Q: The target is Fibrobacter succinogenes major paralogous domain-containing protein, from Reichenbachiella.
Target sequence: MKAVLTLFVTILISTPQLYAQETNGIFFDPRDGQEYETVFIELELEGGVSITKEWMAQNLNYASEGSYCYNNYEEYCDTFGRLYTWAGALEACPAGWHMTVDAEWEAMTNKHGGKKSAGATFKEGGESGLNLLMAGFGEPNGAYIDVGVNGYYWKRKNLNDQAPGLITIHNGVDYFTDDHINASHRNSIRCVRND
Starting nanobody: QVQLQESGGGLVQAGGSLRLSCAASGSIASFNSVGWYRQAPGKQREFVAISFKSPPVYAGSVKGRFTISRDNAKNTVYLQMNSLEPEDTAVYYCNVQKRRRRYWGQGTQVTVSA

Computed backbone of the complex, before any changes:
């Protein structure tokens, strides 16, 4: 009896895709065992090169020096992830991952209709799959502002640049803004898997 | 696996009120958070409210008008919507977070007529 043979025949369709499931993944951070949903996005980078990038679809929540929970509520961290000073952010993404860079945001923006409209797709529940949250930010004095209103995300110009950059996403509007902000402020991080 | 079922949507005149309910298959007391999101026609899904054991969080457009609550004994999450406006017209989705995983309901339609 070769029951194995029938198993092999019933699944004809598997084309390379395959499926929508191949566009989503899960990463387990070996440093603390936390899991992160991820999304695989084909992007056209500068020079016309097309590459698939794996983005975390959740904010980083690795507890490290320079990381904080909004209003010091651990439950907010469990939902919004942690908020990091710039110095903390530079080392926060796990090995094999990096903090987002300008080229990645530019490619995402071009894919999703330009800077005036792409922000709507980046937000939680939007079609980009990034699911950016309105996690607010923290000040050095321990004040926290804008949860549910705005999300503030650290970025770098490129992987060799250590100057802070910031993307701001706004609840209820379609655009996002590109800002610089105080490096001692505490902001969210999204990580992208290294190529 | 968590399953969610929303109810309580309907048609209401501007200025009116509705209360949405979300029944969960798992114990809501064990979830990291429970929340409500909405999607208007032709728009992307947007955040409305999230309930924690700590103070809840609201979108700026609904703060003061909407109240999220939960009844752990009934395993149900509520959204009380007061002072409804036509701009609140959307499908409203219940969401829960268990650990780092999110689960969504099917949605319930809310229509606010002028």
């Amino acid at each position: 009896m070769k029951a194995v043979l029938t198993l092999f025949v019933t699944i004809l369709i598997s084309t390379p895709q395959l499926y929508a499931q191949e566009t989503n993944g899960i990463f387990f951070d070996p440093r603390d065992g936390q899991e992160y949903e991820t999304v695989f996005i084909e992007l056209e980078l500068e020079g016309g090169v097309s590459i698939t990038k794996e983005w975390m679809a959740q904010n980083l929540n690795y507890a490290s020096e320079g990381s904080y929970c909004y209003n010091n509520y651990e439950e907010y961290c469990d939902t919004f992830g942690r908020l990091y000073t710039w110095a903390g952010a530079l080392e926060a993404c796990p090995a094999g991952w990096h903090m987002t860079v300008d080229a990645e945001w530019e490619a995402m923006t071009n894919k999703h209709g330009g800077k005036k409209s792409a922000g709507a797709t980046f937000k939680e529940g939007g079609e980009s799959g990034l699911n950016l949250l309105m996690a607010g930010f923290g000040e050095p004095n321990g004040a926290y502002i804008d949860v549910g209103v705005n999300g503030y995300y650290w970025k770098r110009k490129n992987l060799n640049d250590q100057a802070p950059g910031l993307i701001t996403i706004h609840n209820g509007v379609d655009y996002f803004t590109d800002d610089h902000i105080n490096a001692s402020h505490r902001n969210s991080i999204r990580c992208v898997r290294n190529d | 696996q968590v399953q969610l079922q929303e109810s309580g949507g309907g048609l209401v005149q501007a200025g009116g009120s509705l209360r949405l309910s979300c029944a969960a298959s798992g114990s809501i007391a064990s979830f990291n958070s429970v929340g409500w999101y909405r999607q208007a026609p032709g728009k992307q899904r947007e955040f409305v409210a999230i309930s924690f054991k700590s103070p809840p969080v609201y979108a700026g457009s609904v703060k003061g008008r909407f109240t999220i609550s939960r009844d752990n004994a009934k395993n149900t999450v509520y959204l009380q919507m007061n002072s409804l406006e036509p701009e609140d017209t959307a499908v409203y989705y219940c969401n829960v977070q268990k650990r780092r995983r999110r689960y969504w309901g099917q949605g319930t339609q809310v229509t606010v007529s002028a």
Every structure and affinity discussed here is computed; no laboratory binding measurement supports any of it.
The first mutation is F52Y, in CDR2. What does it do?

A: Predicted affinity is much lower, so the starting design remains the parent. Counting residues sequentially along each chain, the binder's F52 lies against the target's E75, Y76, T79 and F80. With Y52 the model no longer settles on a way for the two proteins to dock, so there are no new contacts to compare. The mutation adds only a hydroxyl, so a likely reason is that this largely greasy contact tolerates extra polarity poorly.

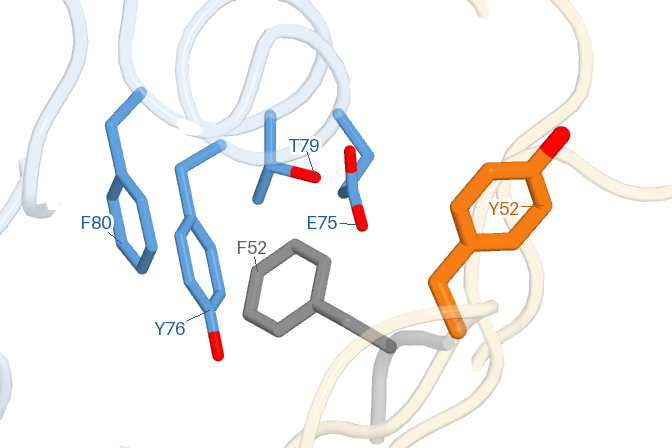
F52Y in close-up, with the old side chain gray, the new one orange and target residues E75, Y76, T79 and F80 blue. Here and below, any dashes link polar atoms that lie close in one sampled model; the text goes by what most predictions agree on, which may be fewer bonds.

Q: Next is V57W, also in CDR2. How does the larger side chain fare?

A: Much lower predicted affinity again, and the parent stands. V57 packs on the target's Y76, F80 and V147. W57 leaves the model without a dependable placement of the binder. Tryptophan is nonpolar enough for these neighbors, so its bulk is the likelier problem.

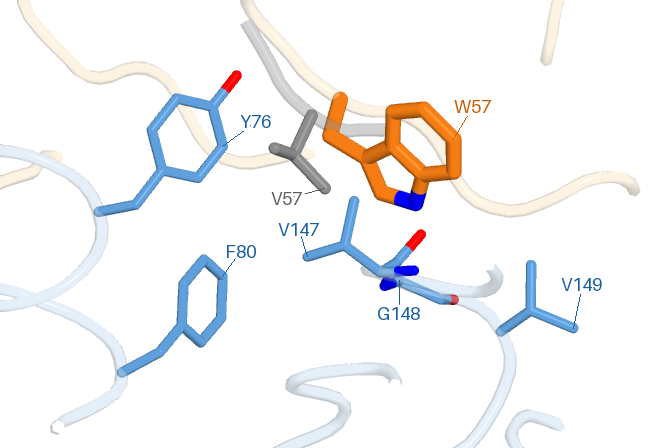
V57W beside target residues Y76, F80, V147, G148 and V149.

Q: And V57T, which keeps the side chain about the same size?

A: Predicted affinity is much lower here too, and the parent is unchanged. Once more the docking comes out unresolved. Threonine is close to valine in size but swaps a methyl for a hydroxyl, which suggests that position 57 needs a nonpolar side chain as well as a modest one.

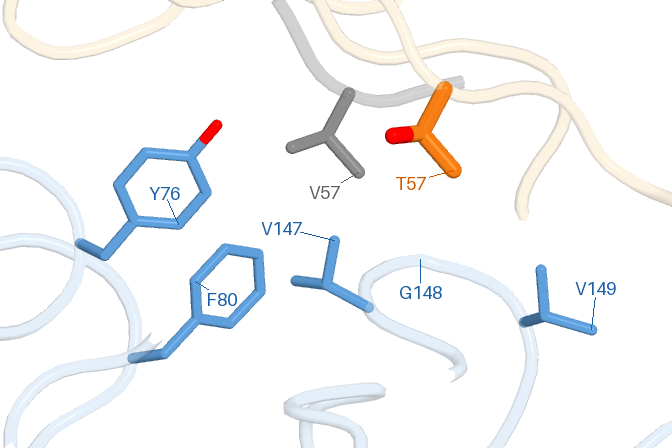
V57T beside target residues Y76, F80, V147, G148 and V149.

Q: The step after that moves to CDR3 with Q97E. What changes?

A: Predicted affinity is about the same, so the mutation isn't carried forward. Q97's side chain hydrogen-bonds to the backbone of the target's D78 and to T79; E97 keeps only the T79 bond. Elsewhere, S33 loses its hydrogen bond to T79, I50 its packing on F80 and R100 its packing on E35, while G60 gains a backbone hydrogen bond with G148. The contacts don't show why these losses cost nothing overall.

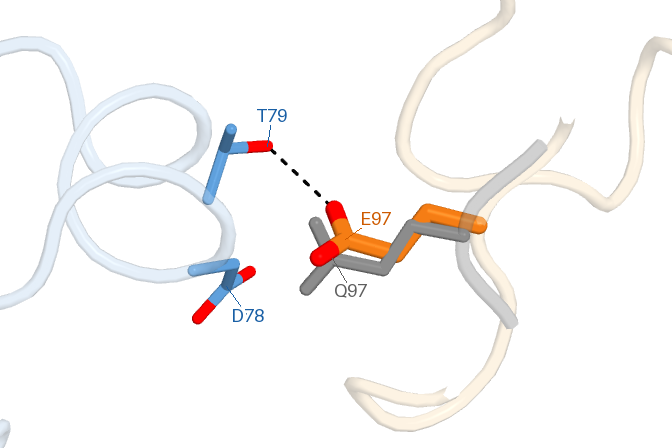
Q97E beside target residues D78 and T79.

Q: R101K keeps the positive charge in CDR3. Is that enough?

A: No, predicted affinity is lower, and the parent stays. R101 forms a salt bridge with the target's E37, whereas K101 makes only marginal contact with it. The neighboring R100 also loses its side-chain hydrogen bond to the backbone of E35. Positive charge alone apparently doesn't replace arginine's larger, charged end group here.

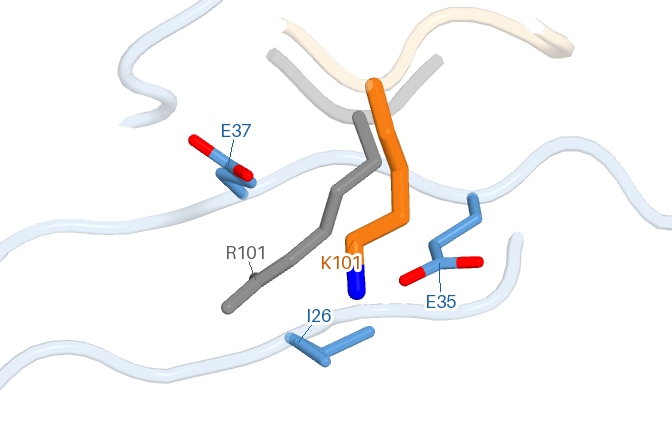
R101K beside target residues I26, E35 and E37.

Q: What about R101Q, which removes the charge?

A: Predicted affinity is lower here as well, leaving the parent in place. Q101 is neutral, so it can't form the salt bridge with the target's E37, and it is left with only a glancing contact. The likely cost is the lost charge pairing.

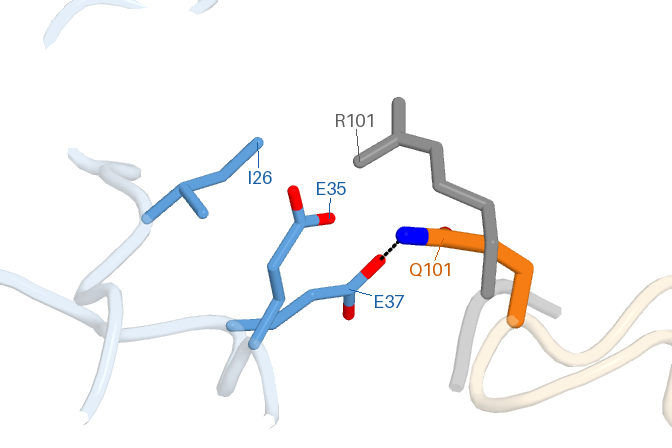
R101Q beside target residues I26, E35 and E37.

Q: Back in CDR2, S54H puts a ring where there was a small side chain. What happens?

A: Predicted affinity hardly changes, and S54 is retained. S54 packs on the target's Y73 and bonds to E75 through both its backbone and its side chain. H54 keeps all of that and also packs on E75, while N32 loses its packing on D78. The extra local contact brings no predicted benefit.

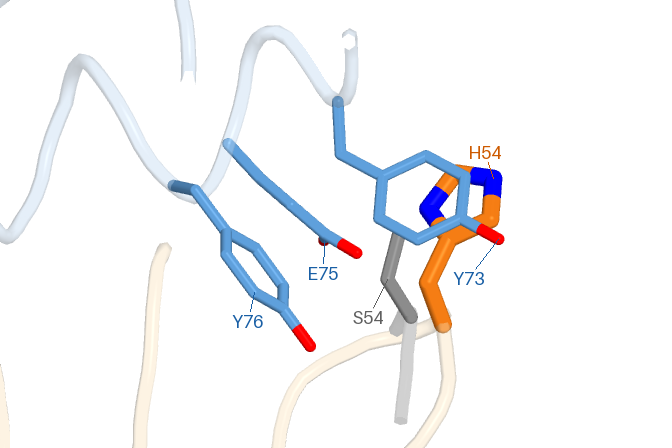
S54H beside target residues Y73, E75 and Y76.

Q: F52I returns to position 52 with an aliphatic side chain. How does it compare with the parent?

A: Predicted affinity is higher, so F52I is carried forward into a new parent. I52 still packs on the target's E75, Y76, T79 and F80. Around it, K53 gains a salt bridge with E75 and packing on Y73, and Q44 gains a hydrogen bond to E127. In exchange, N32 loses its packing on D78, and S33 and Y37 lose hydrogen bonds to T79 and E124. Isoleucine probably suits the site because it stays nonpolar without needing an aromatic ring.

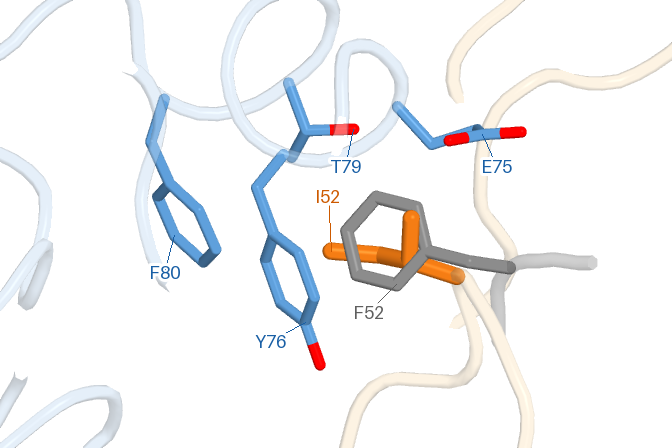
F52I beside target residues E75, Y76, T79 and F80.

Q: With I52 in the parent, the next mutation is N95S, in CDR3. What does it do?

A: Predicted affinity is much lower, and the I52 parent stays. N95 makes only slight contact with the target's E124, and S95 has no lasting contact at all. Q44 loses its hydrogen bond to E127 and R100 lets go of E35, though Y37, Q97 and R100 pick up other contacts. So small a local change doesn't explain so large a drop.

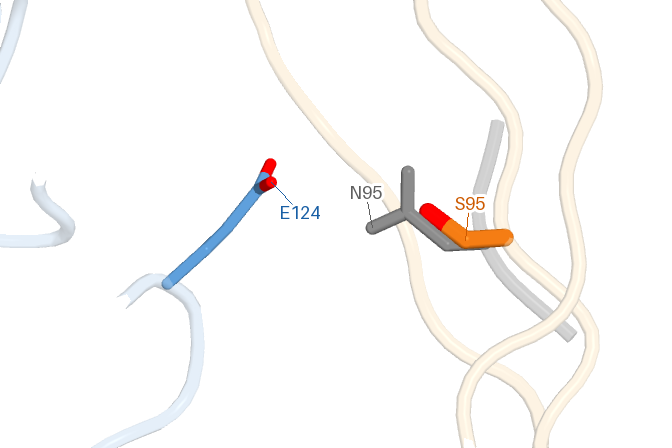
N95S beside target residue E124.

Q: In CDR1, S33T adds a methyl group. What is its effect?

A: Predicted affinity is much lower, so S33 stays, even though the local contact grows. S33 is only marginally in touch with the target's T79, while T33 hydrogen-bonds to it and packs on it. N32 and Y37 also gain hydrogen bonds, to D78 and E124. Against that, Q44 loses its hydrogen bond to E127 and its packing there, and K53's packing moves from E75 to Y76. Those losses may contribute, but the contacts don't settle the matter.

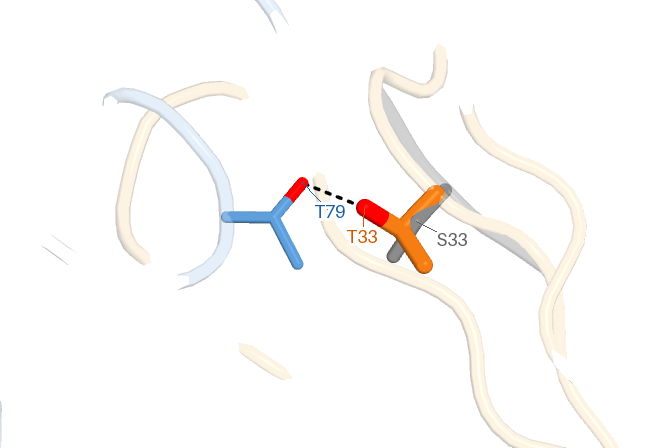
S33T beside target residue T79.

Q: Q97N keeps the amide but shortens the side chain. Does it hold up?

A: It doesn't: predicted affinity is much lower, and Q97 is kept. Q97 bonds to the backbone of the target's D78 and to T79; N97 only grazes both. The shorter side chain probably falls short of these partners. Q44 also loses its hydrogen bonds to E127, and R100's packing moves off E35 and onto N61, so the damage may not be purely local.

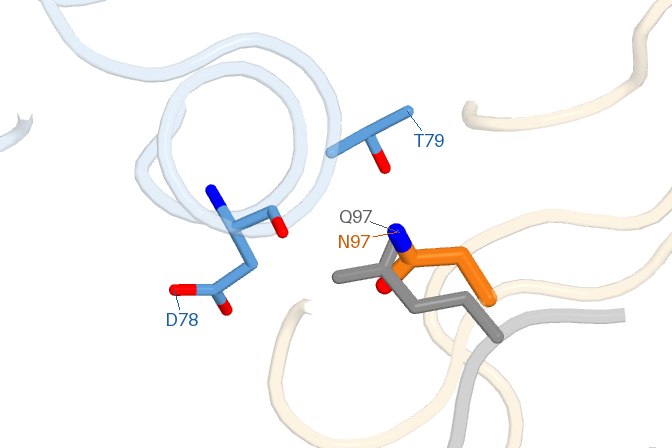
Q97N beside target residues D78 and T79.

Q: R101T replaces arginine with a short, neutral side chain. What follows?

A: Much lower predicted affinity, with no change of parent. In this parent, R101 forms salt bridges with both E35 and E37 of the target and packs on E37. T101 retains just a hydrogen bond to E37. Losing the positive charge between two acids is a plausible cause, though Q44 also loses contacts with T121 and E127.

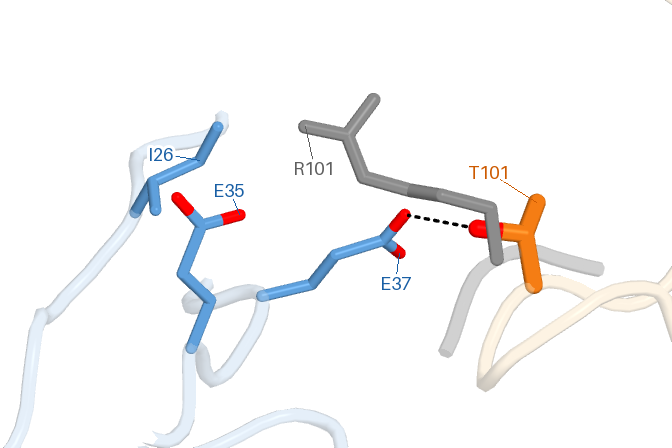
R101T beside target residues I26, E35 and E37.

Q: S33Y places a large aromatic in CDR1. How does it do?

A: Predicted affinity is much lower, and the parent keeps S33. Y33 packs on the target's T79, which S33 scarcely meets, but Q97 loses its own hydrogen bond to T79 and Q44 loses its hydrogen bonds to E127. The bulky ring may gain its contact at the expense of its neighbors.

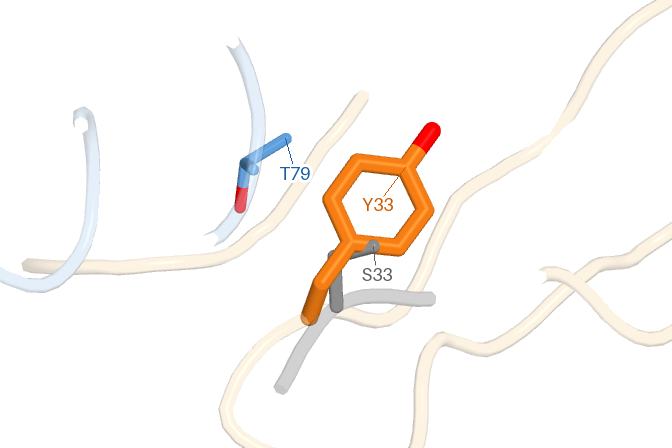
S33Y beside target residue T79.

Q: R100F, in CDR3, swaps a charge for an aromatic ring. What is the result?

A: Predicted affinity is much lower, so R100 remains. R100 packs on the target's E35 and Y36, its side chain bonds to the backbone of E35, and its own backbone bonds to Q58. F100 packs on Q34 and E35 but makes neither hydrogen bond, and R101 loses its packing on E37. A greasy, uncharged ring is probably a poor match for this polar, acidic stretch.

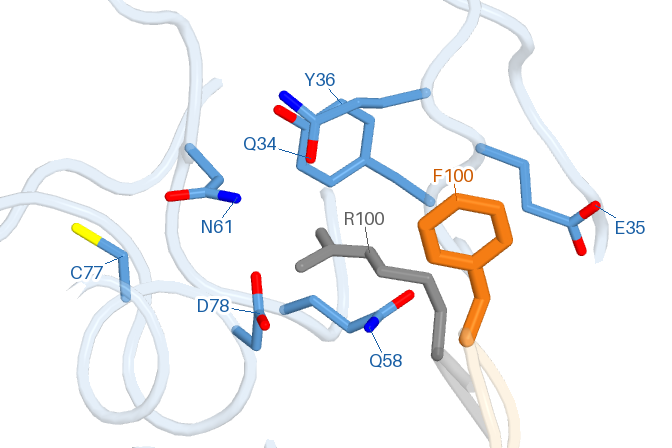
R100F beside target residues Q34, E35, Y36, Q58, N61, C77 and D78.

Q: Q97E comes up again, this time on the I52 parent. Is the outcome the same as before?

A: No, predicted affinity is now much lower, and Q97 stays. The local change is the one seen earlier: E97 keeps the hydrogen bond to the target's T79 and loses the one to the backbone of D78. R100 again loses its packing on E35, and W104 loses its packing on G125, while N32, Y37 and R100 gain hydrogen bonds. The effect evidently depends on the rest of the binder, and the contacts don't say why.

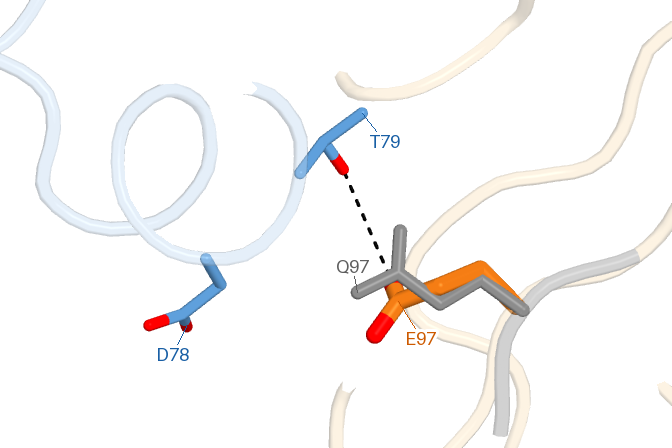
Q97E on the parent carrying I52, beside target residues D78 and T79.

Q: V57I adds one carbon at position 57. What does that do?

A: Predicted affinity is higher, and V57I joins F52I in the new parent. In the previous parent V57 packs only on the target's V147, whereas I57 reaches Y76, F80 and V147. F47 loses a backbone hydrogen bond to N171. The likely gain is extra nonpolar surface, without tryptophan's bulk or threonine's polarity.

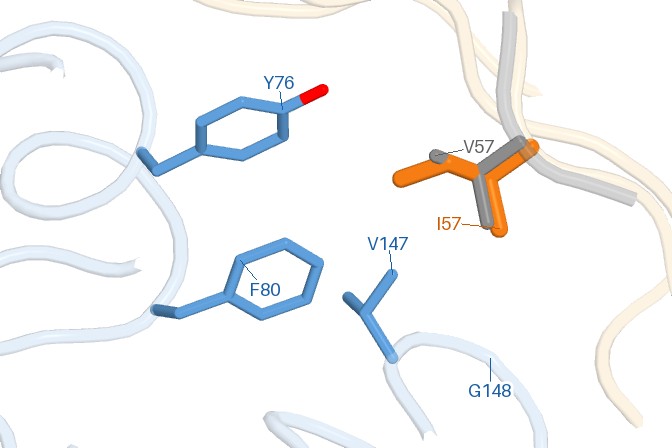
V57I beside target residues Y76, F80, V147 and G148.

Q: On the parent with I52 and I57, K53Y is next. How does it fare?

A: Predicted affinity is much lower, and K53 is retained. K53 packs on the target's Y73 and E75 and forms a salt bridge with E75. Y53 keeps the packing and adds Y76, but it has no positive charge to pair with E75, which probably matters more than the added contact.

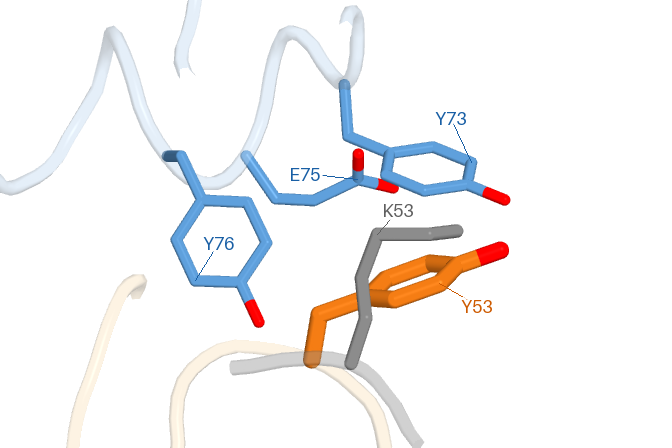
K53Y beside target residues Y73, E75 and Y76.

Q: S33N tries a polar side chain in CDR1. What does it give?

A: Lower predicted affinity, so the parent again keeps S33. N33 gains a hydrogen bond to the target's T79, but Q97 loses its own bond to the same residue. The new contact may simply replace one that was already there.

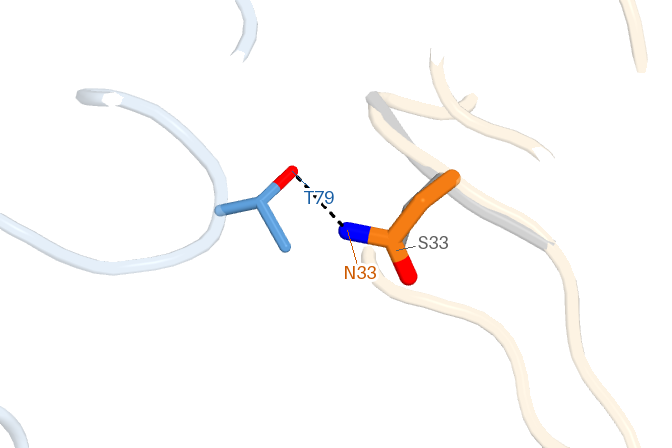
S33N beside target residue T79.

Q: Which design is best overall, then?

A: It is the starting nanobody with F52I + V57I, and its predicted affinity is far higher than the start's.
Final sequence: QVQLQESGGGLVQAGGSLRLSCAASGSIASFNSVGWYRQAPGKQREFVAISIKSPPIYAGSVKGRFTISRDNAKNTVYLQMNSLEPEDTAVYYCNVQKRRRRYWGQGTQVTVSA

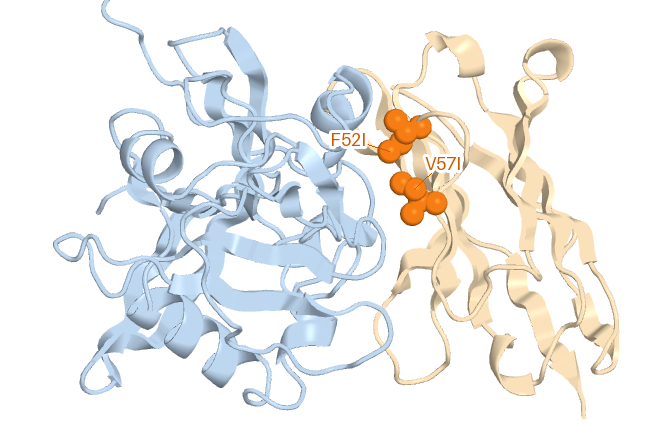
The whole final complex, target pale blue and binder pale orange, with the side chains that differ from the start shown as orange spheres.

Q: What does this target want from a binder?

A: The predictions favor nonpolar, aliphatic side chains in CDR2 facing Y76 and F80 of the target: isoleucine at 52 and at 57. Tyrosine at 52 and threonine or tryptophan at 57 are best avoided. Beside them, K53 should keep its positive charge for E75, while position 54 seems tolerant, at least of histidine.

In CDR3, the acidic pair E35 and E37 favors arginine at 101; lysine, glutamine and threonine all score lower in predicted affinity. R100 is better left as arginine than made phenylalanine. Q97 suits D78 and T79, asparagine looks too short, and glutamate is neutral in one parent but costly in another.

Two lessons are less well explained. S33 is best left small, since threonine, tyrosine and asparagine all gain contact with T79 yet lower predicted affinity. N95 should also stay, although its contacts don't show why. Y37, Q44, R45, F47, R102 and W104 also touch the target in the final model, but no mutation tests them, so keeping them is a cautious choice, not a demonstrated need.